Editing a helical minibinder against the acetylase RimI

The starting design was a 64-residue minibinder that rested two helices against ribosomal protein S18 acetylase RimI from Weeksellaceae.

Target sequence: MLSIRDILCKDVLAQEIYQCYCRTFPPDERRDEGQFFSLFVNEKVEVLSIHHKDAIVGYLIIWHLQDFVFLEHFEIFSHFRGQGLGSEVLQLLKNEYRHIVLESEPDSLSKIAKKRIEFYQRNSFRIIDENYIQPPYSKDKNALPLFLLANFSDADKAVIKENIYTVVYNQDKKSLT

Starting binder sequence: SVEEEFERDLKTLAEIFAALVRQNKGDEKKQAELIKIYNTKKKRQAKRMDPAIVRDFKEKGLIQ

Predicted starting complex, target first:
Amino acid sequence: MLSIRDILCKDVLAQEIYQCYCRTFPPDERRDEGQFFSLFVNEKVEVLSIHHKDAIVGYLIIWHLQDFVFLEHFEIFSHFRGQGLGSEVLQLLKNEYRHIVLESEPDSLSKIAKKRIEFYQRNSFRIIDENYIQPPYSKDKNALPLFLLANFSDADKAVIKENIYTVVYNQDKKSLT
Amino acid sequence: SVEEEFERDLKTLAEIFAALVRQNKGDEKKQAELIKIYNTKKKRQAKRMDPAIVRDFKEKGLIQ
């Protein structure tokens, strides 16, 4: 049975996950060390390990925002891919939280980005903003053109974007426009 | 066991946040913020646990 478990602090597991995270996500798409470990003392954040058959198979970083959960990062480790575990995780998240929003690279960017968009679409997500810009994680990093996706039909993208920018990326509301 | 892991996790969380509160002696606003975060994390951990185990722990005074 697949399950998720809260990682409580910067322990050995959290440090191992951070190493995997740095290998998987390019610098513009991720938090540096201090910013990553600050998540463990953020009331709105859960850093979660994914468990399957007594193995840790991946992790999630989620944010509790106003009326939805933002899925900031989601990785199934390469050893465990190809078994439908990603879809099972999304089903668990939908059962617990209902309303989920995420960012993904545009499907025109690469074959991998296209497959990722198709994966989310098969899991009840739809693109709600094709002009979305991920703010930079820090001043020395780049903003990224991404798609914004949600799994619910009455998603107000302006409200959703404002919440993500101000809470997750610490941006001024005026910079959203 | 599941119960033993839950008790261990609760104790670990309390120890981590007690240390963070002590490290912020003299900053009452930061201490209050840390206590709020601790309580939120504790509630989320309990939410994922079997309700029967949570009920038993509340009766024993291990959680509120």
């Amino acid at each position: 049975m697949l399950s998720i478990r809260d990682i409580l602090c910067k322990d050995v597991l959290a440090q191992e996950i951070y190493q995997c995270y740095c290998r998987t996500f390019p610098p513009d798409e991720r938090r540096d060390e201090g910013q990553f470990f600050s998540l463990f003392v953020n009331e709105k954040v859960e850093v979660l390990s994914i468990h399957h058959k007594d193995a840790i198979v991946g992790y999630l970083i989620i944010w509790h925002l106003q009326d939805f959960v933002f899925l900031e990062h989601f990785e199934i480790f390469s050893h465990f891919r190809g078994q439908g575990l990603g879809s099972e995780v999304l089903q668990l998240l939908k059962n617990e939280y209902r309303h989920i929003v995420l960012e993904s690279e545009p499907d025109s960017l690469s074959k991998i980005a296209k497959k990722r968009i198709e994966f989310y679409q098969r899991n009840s997500f739809r693109i709600i903003d094709e002009n979305y810009i991920q703010p930079p994680y820090s001043k020395d990093k780049n903003a990224l053109p991404l798609f914004l996706l949600a799994n619910f039909s009455d998603a107000d993208k302006a409200v959703i974007k404002e919440n993500i920018y101000t809470v997750v990326y610490n941006q001024d509301k005026k910079s959203l426009t | 066991s599941v119960e033993e892991e839950f008790e261990r996790d609760l104790k670990t969380l309390a120890e981590i946040f007690a240390a963070l509160v002590r490290q912020n002696k003299g900053d009452e606003k930061k201490q209050a913020e840390l206590i709020k975060i601790y309580n939120t994390k504790k509630k989320r951990q309990a939410k994922r646990m079997d309700p029967a185990i949570v009920r038993d722990f509340k009766e024993k005074g291990l959680i509120q």

In the binder's first helix, Glu5 and Asp9 formed salt bridges with the target's Arg5, while Asp9 and Ile16 lay against the target's Leu8 and Cys9, respectively. In its second helix, Lys36, Ile37 and Thr40 gathered around the target's Glu43, and Lys41 hydrogen-bonded to the backbone of the target's Phe40. Farther along, the binder's Arg44 paired with the target's Glu46, and its Arg48 reached the target's Glu46, Glu96 and Tyr97.

All structures and binding outcomes described here were computed, and none was measured. Each candidate was made from the running best, initially the starting design, and compared with it.

The first candidate combined Asp9Ala, Thr40His and Lys41Leu, replacing residues that touched the target's Arg5 and Leu8, its Glu43 and its Phe40 backbone, respectively. It was a far poorer predicted binder. No reliable pose emerged, so its contacts could not be read. Losing a salt bridge and a hydrogen bond together may have been costly, but no single edit could be blamed.

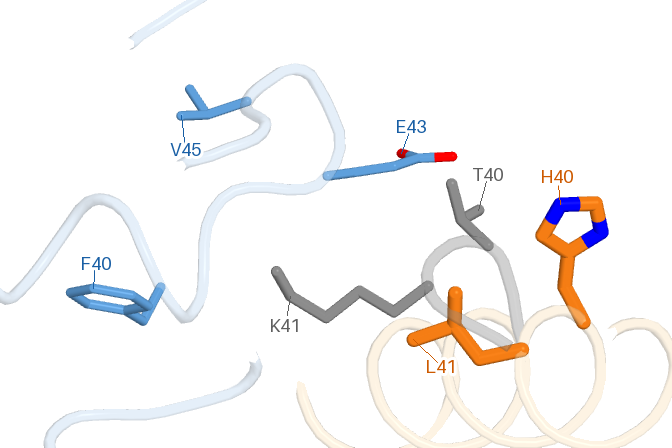
Thr40His and Lys41Leu near the target's Phe40, Glu43 and Val45, with the variant laid onto the earlier pose; old side chains are gray, new ones orange and target residues blue. Only one of the repeated predictions is pictured each time, with dashes for its possible hydrogen bonds; a bond that most other predictions lack is treated as absent in the text.

The second candidate carried Pro51Arg alone, at a second-helix position with no lasting target contact. The edit was predicted to be very helpful, and this became the running best. Arg51 lay against the target's Glu96 and formed a salt bridge with it. Elsewhere, the binder's Lys41 traded the target's Phe40 backbone for that of Val45, while its Gln45 and Arg55 met the target's Asp6 and Met1. The new charge pair probably contributed, and removing proline, which cannot donate a backbone hydrogen bond, may also have steadied the helix.

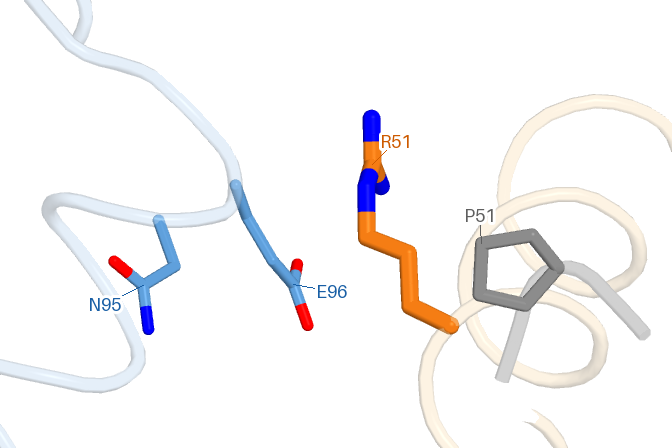
Pro51Arg near the target's Asn95 and Glu96, with the old binder laid onto the new pose.

Next came Ile37Thr, Thr40Val and Gly61Glu. Ile37 had rested on the target's Val41 and Glu43, Thr40 by now hydrogen-bonded to that glutamate, and Gly61 sat in a loop without a steady contact. This candidate was a poorer predicted binder and was set aside. Thr37 kept the same neighbors and Glu61 found none. Val40 still touched the target's Glu43 but lacked a hydroxyl to bond with it, a plausible cost, though not an isolated one.

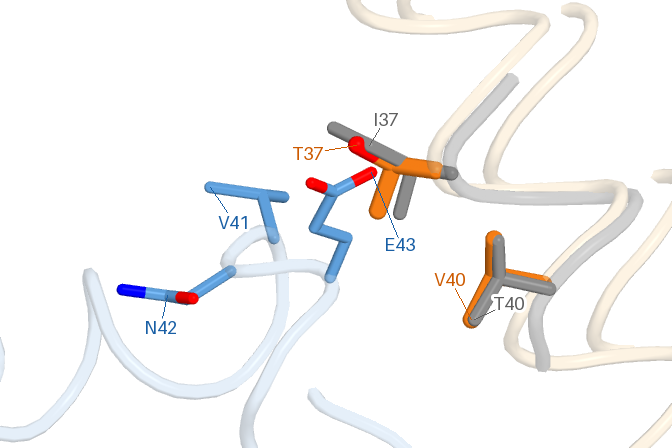
Ile37Thr and Thr40Val beside the target's Val41, Asn42 and Glu43.

The fourth candidate paired Phe6Lys with Lys29Ala. Phe6, in the first helix, only grazed the target's Ile4 and Arg5, and Lys29, in the second, had no regular partner. The pair was predicted to be harmless but brought no gain, so it was not kept. Neither new residue held on to the target. The binder's Arg48 gained packing against the target's Ile4 and Leu48, while its Arg44 and Arg55 lost hydrogen bonds, shifts that may have balanced out.

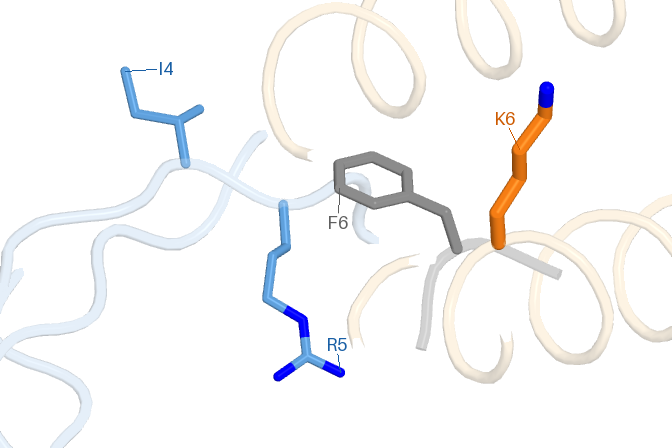
Phe6Lys near the target's Ile4 and Arg5.

Gln45Leu, Ala52Leu and Phe57Leu followed, all in the second helix. Only Gln45 had been in steady contact, lying against the target's Asp6. The result was a better predicted binder and took over as the running best. Leu45 stayed against that aspartate, Leu52 brushed the target's Arg5, and Leu57 made no lasting contact. Leucine suits helices and may have improved packing, but the contacts offered no clear explanation and did not single out an edit.

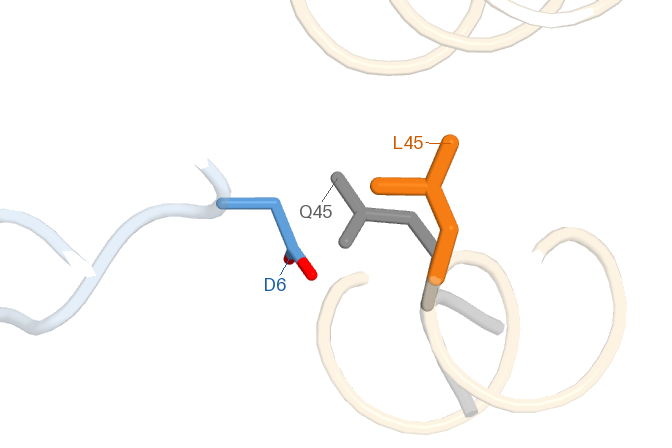
Gln45Leu beside the target's Asp6.

The sixth candidate introduced Arg8Lys in the first helix and Lys42Ala and Lys47Glu in the second, where none of the old residues engaged the target. Predicted binding was about the same, and the running best stood. The replacements also stayed clear of the target, which probably explained why even a charge reversal was tolerated.

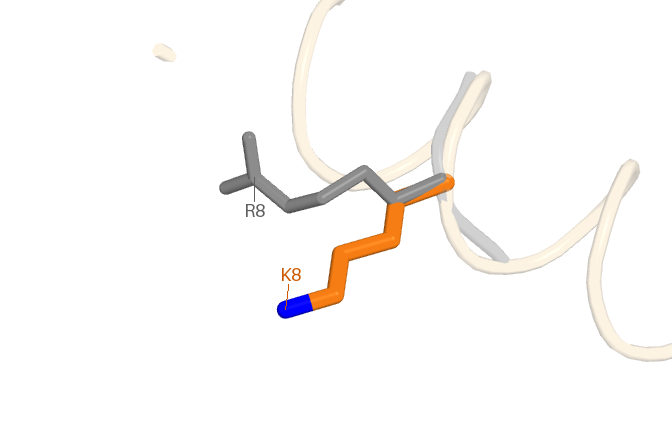
Arg8Lys, with no target residue close enough to be drawn.

Asn39Lys was then tried by itself, at a second-helix position lacking a steady partner. It was predicted to be neutral and was not carried forward. Lys39 found no partner either. Although its neighbor Thr40 touched the target's Glu43, adjacent helical residues point in different directions, so the added charge presumably faced the wrong way to help.

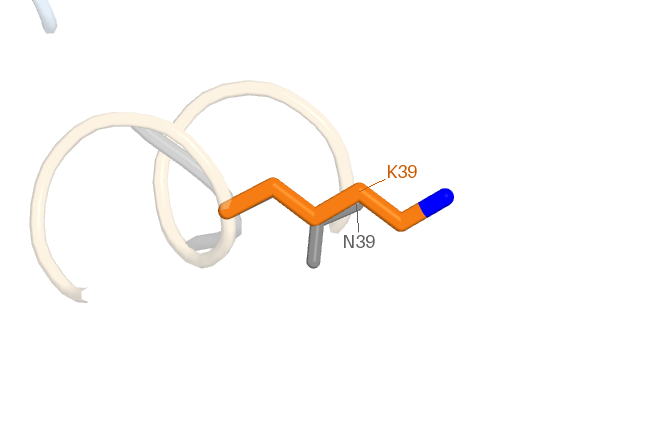
Asn39Lys, with no target residue near enough to be shown.

The eighth candidate joined Arg8Lys to Gln64Asn at the binder's C-terminus. Neither original residue had a persistent target contact. The candidate was neither a better nor a poorer predicted binder, and it was dropped. Both edits preserved the side chain's general chemistry, and both new residues remained outside the interface.

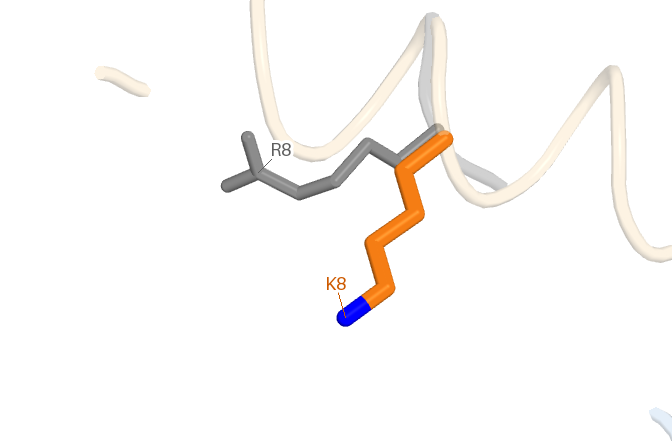
Arg8Lys, drawn without target residues because none lies close enough.

Arg44Leu, Leu45Ile and Arg55Ser came next. Arg44 had hydrogen-bonded to the target's Glu43 backbone and His64, and lay against its Lys44, Glu46 and His64. Leu45 touched the target's Asp6, while Arg55 rested on its Met1 and bonded to its Leu2 backbone. Together the edits were predicted to be very harmful. Leu44 still touched the target's Glu46 and His64 but made no hydrogen bonds, Ile45 kept its contact, and Ser55 fell out of touch. Removing the arginines from an acidic surface was the likeliest cause, though their shares could not be separated.

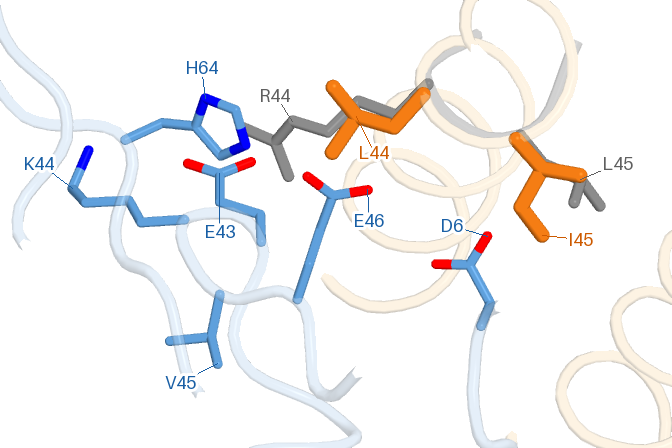
Arg44Leu and Leu45Ile among the target's Asp6, Glu43, Lys44, Val45, Glu46 and His64.

The tenth candidate combined Leu13Val, Arg44Tyr and Arg55Ala. Leu13, in the first helix, had rested on the target's Leu8, Arg44 on the patch around its Glu46, and Arg55 on its N-terminus. This was a much poorer predicted binder. Val13 kept its contact and Ala55 had none. Tyr44 retained the bond to the target's Glu43 backbone and still lay against its Glu46 and His64, but the binder's Thr40 lost its hydrogen bond. Filling the space and donating a bond apparently did not make up for the missing arginines.

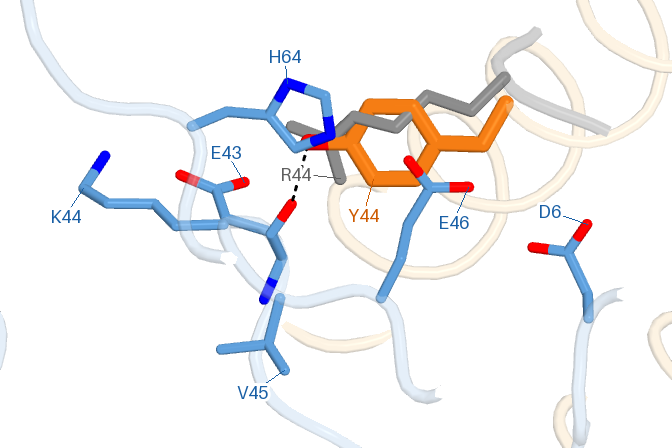
Arg44Tyr near the target's Asp6, Glu43, Lys44, Val45, Glu46 and His64.

Thr40Val, Lys41Tyr and Arg55Gln were tried together. All replaced hydrogen-bonding residues: Thr40 reached the target's Glu43, Lys41 its Asn42 and Val45 backbone, and Arg55 its Leu2 backbone. The set was predicted to be severely harmful, and no dependable pose was found. As in the first candidate, positions 40 and 41 had changed together, suggesting that their polar contacts helped to seat the helix, although other edits accompanied them both times.

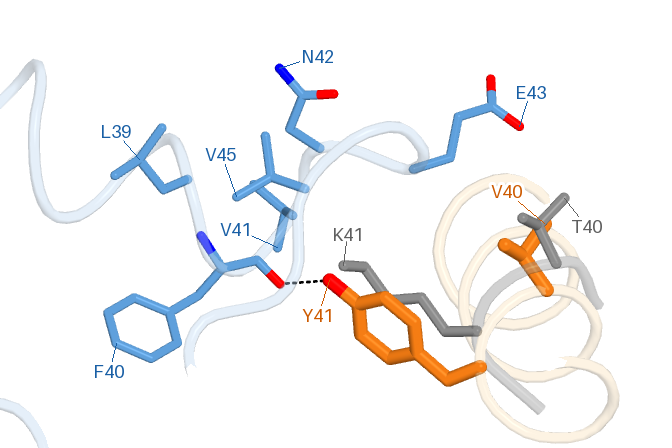
Lys41Tyr and Thr40Val near the target's Leu39, Phe40, Val41, Asn42, Glu43 and Val45.

The twelfth candidate paired Arg44Leu with Arg48Lys. Arg44 had bonded to the target's Glu43 backbone and His64, while Arg48 formed salt bridges with its Asp6, Glu46 and Glu96 and a hydrogen bond with its Tyr97. The candidate was a far poorer predicted binder. Leu44 again offered only packing. Lys48 held the target's Asp6 and Glu46 but lost Glu96 and Tyr97, and the binder's Arg8 and Asp9 ended up near like charges. Lysine's single amino group probably could not span the site as arginine's broad guanidinium did, though Arg44Leu may have accounted for much of the loss.

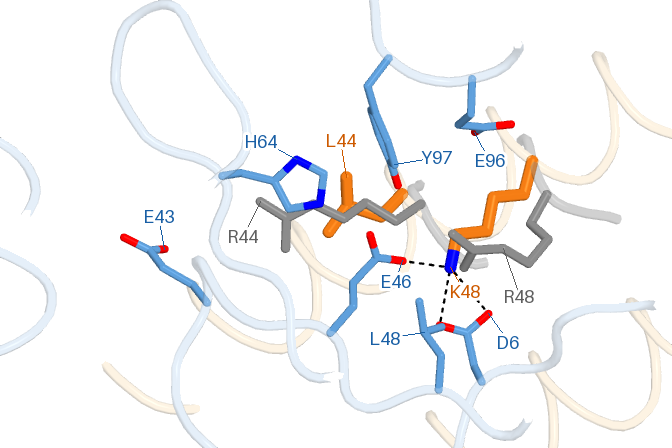
Arg48Lys and Arg44Leu with the target's Asp6, Glu43, Glu46, Leu48, His64, Glu96 and Tyr97.

Phe6Lys and Gln64Asn were then combined, at positions that had no steady target contact in the running best. They were predicted to be helpful, and the candidate became the new running best. Neither new residue engaged the target, although the binder's Arg48 gained contact with the target's Ile4 and its Arg44 lost the hydrogen bond to the target's His64. These shifts did not explain the gain, and each edit had earlier appeared in a neutral candidate.

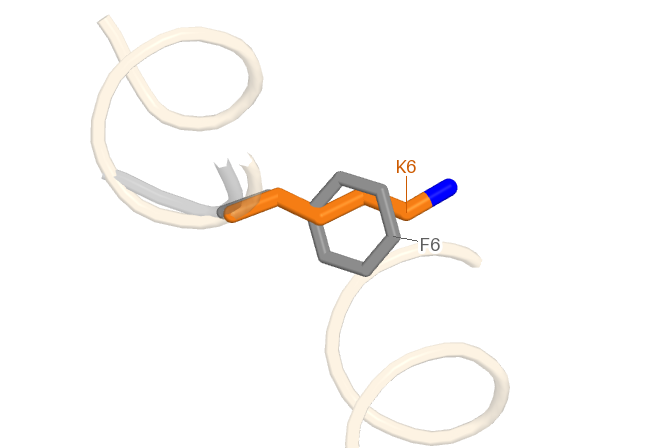
Phe6Lys, with no target residue within drawing range.

The fourteenth candidate carried Ile37Thr and Met49Tyr in the second helix. Ile37 had lain against the target's Val41 and Glu43, and Met49 against its Arg5. The edits were predicted to be harmless, without improving matters, and were not kept. Both replacements preserved those contacts, and the binder's Leu45 also reached the target's Leu8. The apparent tolerance of Thr37 suggested that the third candidate's loss owed more to its other edits.

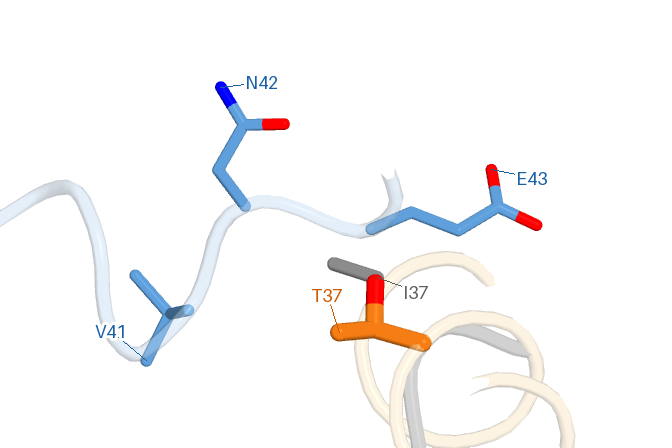
Ile37Thr next to the target's Val41, Asn42 and Glu43.

Ile37His and Arg48His followed. Ile37 had touched the target's Val41 and Glu43, while Arg48 lay against its Ile4 and Leu48 and bonded to its Asp6, Glu46, Glu96 and Tyr97. The result was a much poorer predicted binder. His37 retained only the target's Glu43. His48 hydrogen-bonded to the target's Asp6 and Glu46 but formed no salt bridges. Being shorter and mostly uncharged, histidine was probably a weak match for this acidic cluster, although the edit at position 37 may have contributed.

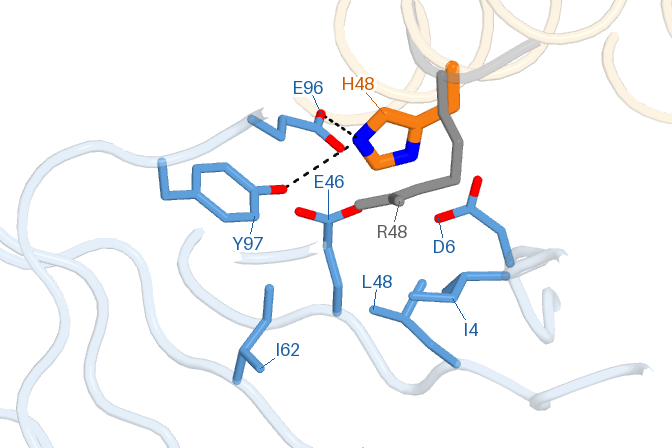
Arg48His amid the target's Ile4, Asp6, Glu46, Leu48, Ile62, Glu96 and Tyr97.

The sixteenth candidate combined Arg44Glu with Leu52Met. Arg44 had bonded to the target's Glu43 backbone and rested on its Lys44, Glu46 and His64, whereas Leu52 merely skimmed its Ser3, Ile4 and Arg5. The pair was predicted to be very harmful. Met52 remained marginal, but Glu44 lost the arginine's contacts and placed a negative charge near the target's Glu46. The binder's Lys36 and Thr40 also lost interactions with the target's Glu43. Repulsion was a likely factor, on top of the missing positive charge common to every replacement at position 44.

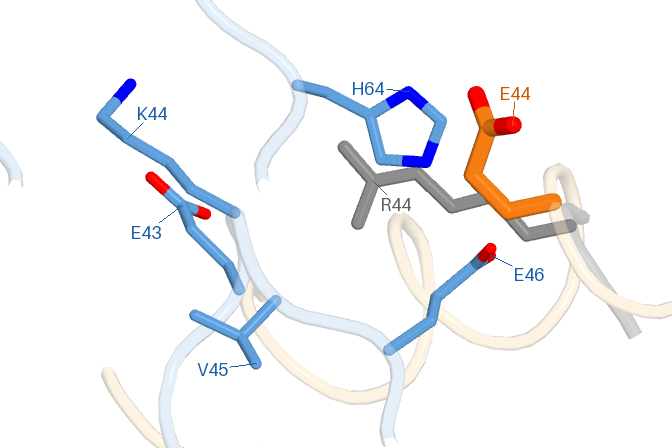
Arg44Glu near the target's Glu43, Lys44, Val45, Glu46 and His64.

Leu45Lys was paired with Arg48Val in the seventeenth candidate. Leu45 had rested on the target's Asp6, which Arg48 also engaged along with the target's Glu46, Glu96 and Tyr97. This was a far poorer predicted binder. Lys45 gained a salt bridge with that aspartate, but Val48 only grazed the target's Glu96 and Tyr97, and several packing contacts elsewhere disappeared. A nearby charge pair seemingly could not replace the network organized by the arginine.

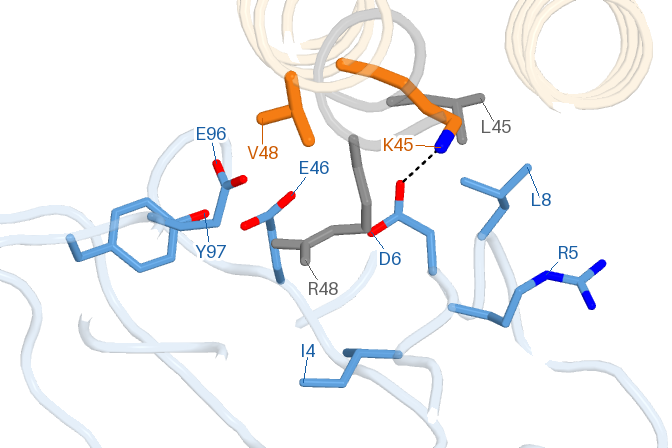
Arg48Val and Leu45Lys with the target's Ile4, Arg5, Asp6, Leu8, Glu46, Glu96 and Tyr97.

The best design overall was the thirteenth candidate, carrying Phe6Lys, Gln45Leu, Pro51Arg, Ala52Leu, Phe57Leu and Gln64Asn. It was a far better predicted binder than the starting design, and its interface was modelled with confidence.

Final binder sequence: SVEEEKERDLKTLAEIFAALVRQNKGDEKKQAELIKIYNTKKKRLAKRMDRLIVRDLKEKGLIN

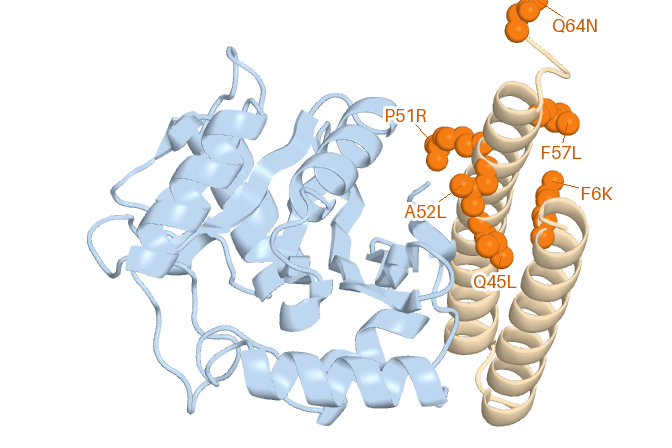
The whole final complex, with the target pale blue, the binder pale orange and side chains that differ from the start shown as orange spheres.

For this target, the predictions favored a helix presenting long, positively charged side chains to an acidic surface. The binder's Arg48 spanned the target's Asp6, Glu46, Glu96 and Tyr97, its Arg44 lay against the target's Glu46 and His64 while bonding to the Glu43 backbone, and its Arg51 paired with the target's Glu96. Only Pro51Arg was shown to be helpful in isolation, but every candidate that replaced Arg44 or Arg48 was a far poorer predicted binder.

Around these, the predictions favored keeping hydrogen-bond donors at binder positions 40, 41 and 55, specifically threonine, lysine and arginine, though none was tested alone. Packing came from the binder's Ile37, Leu45 and Met49, and from its Ile16 against the target's Leu8 and Cys9, with threonine at 37 and tyrosine at 49 tolerated together. The choices they disfavored were proline at binder position 51, an acidic or uncharged residue at 44, and a shorter side chain at 48.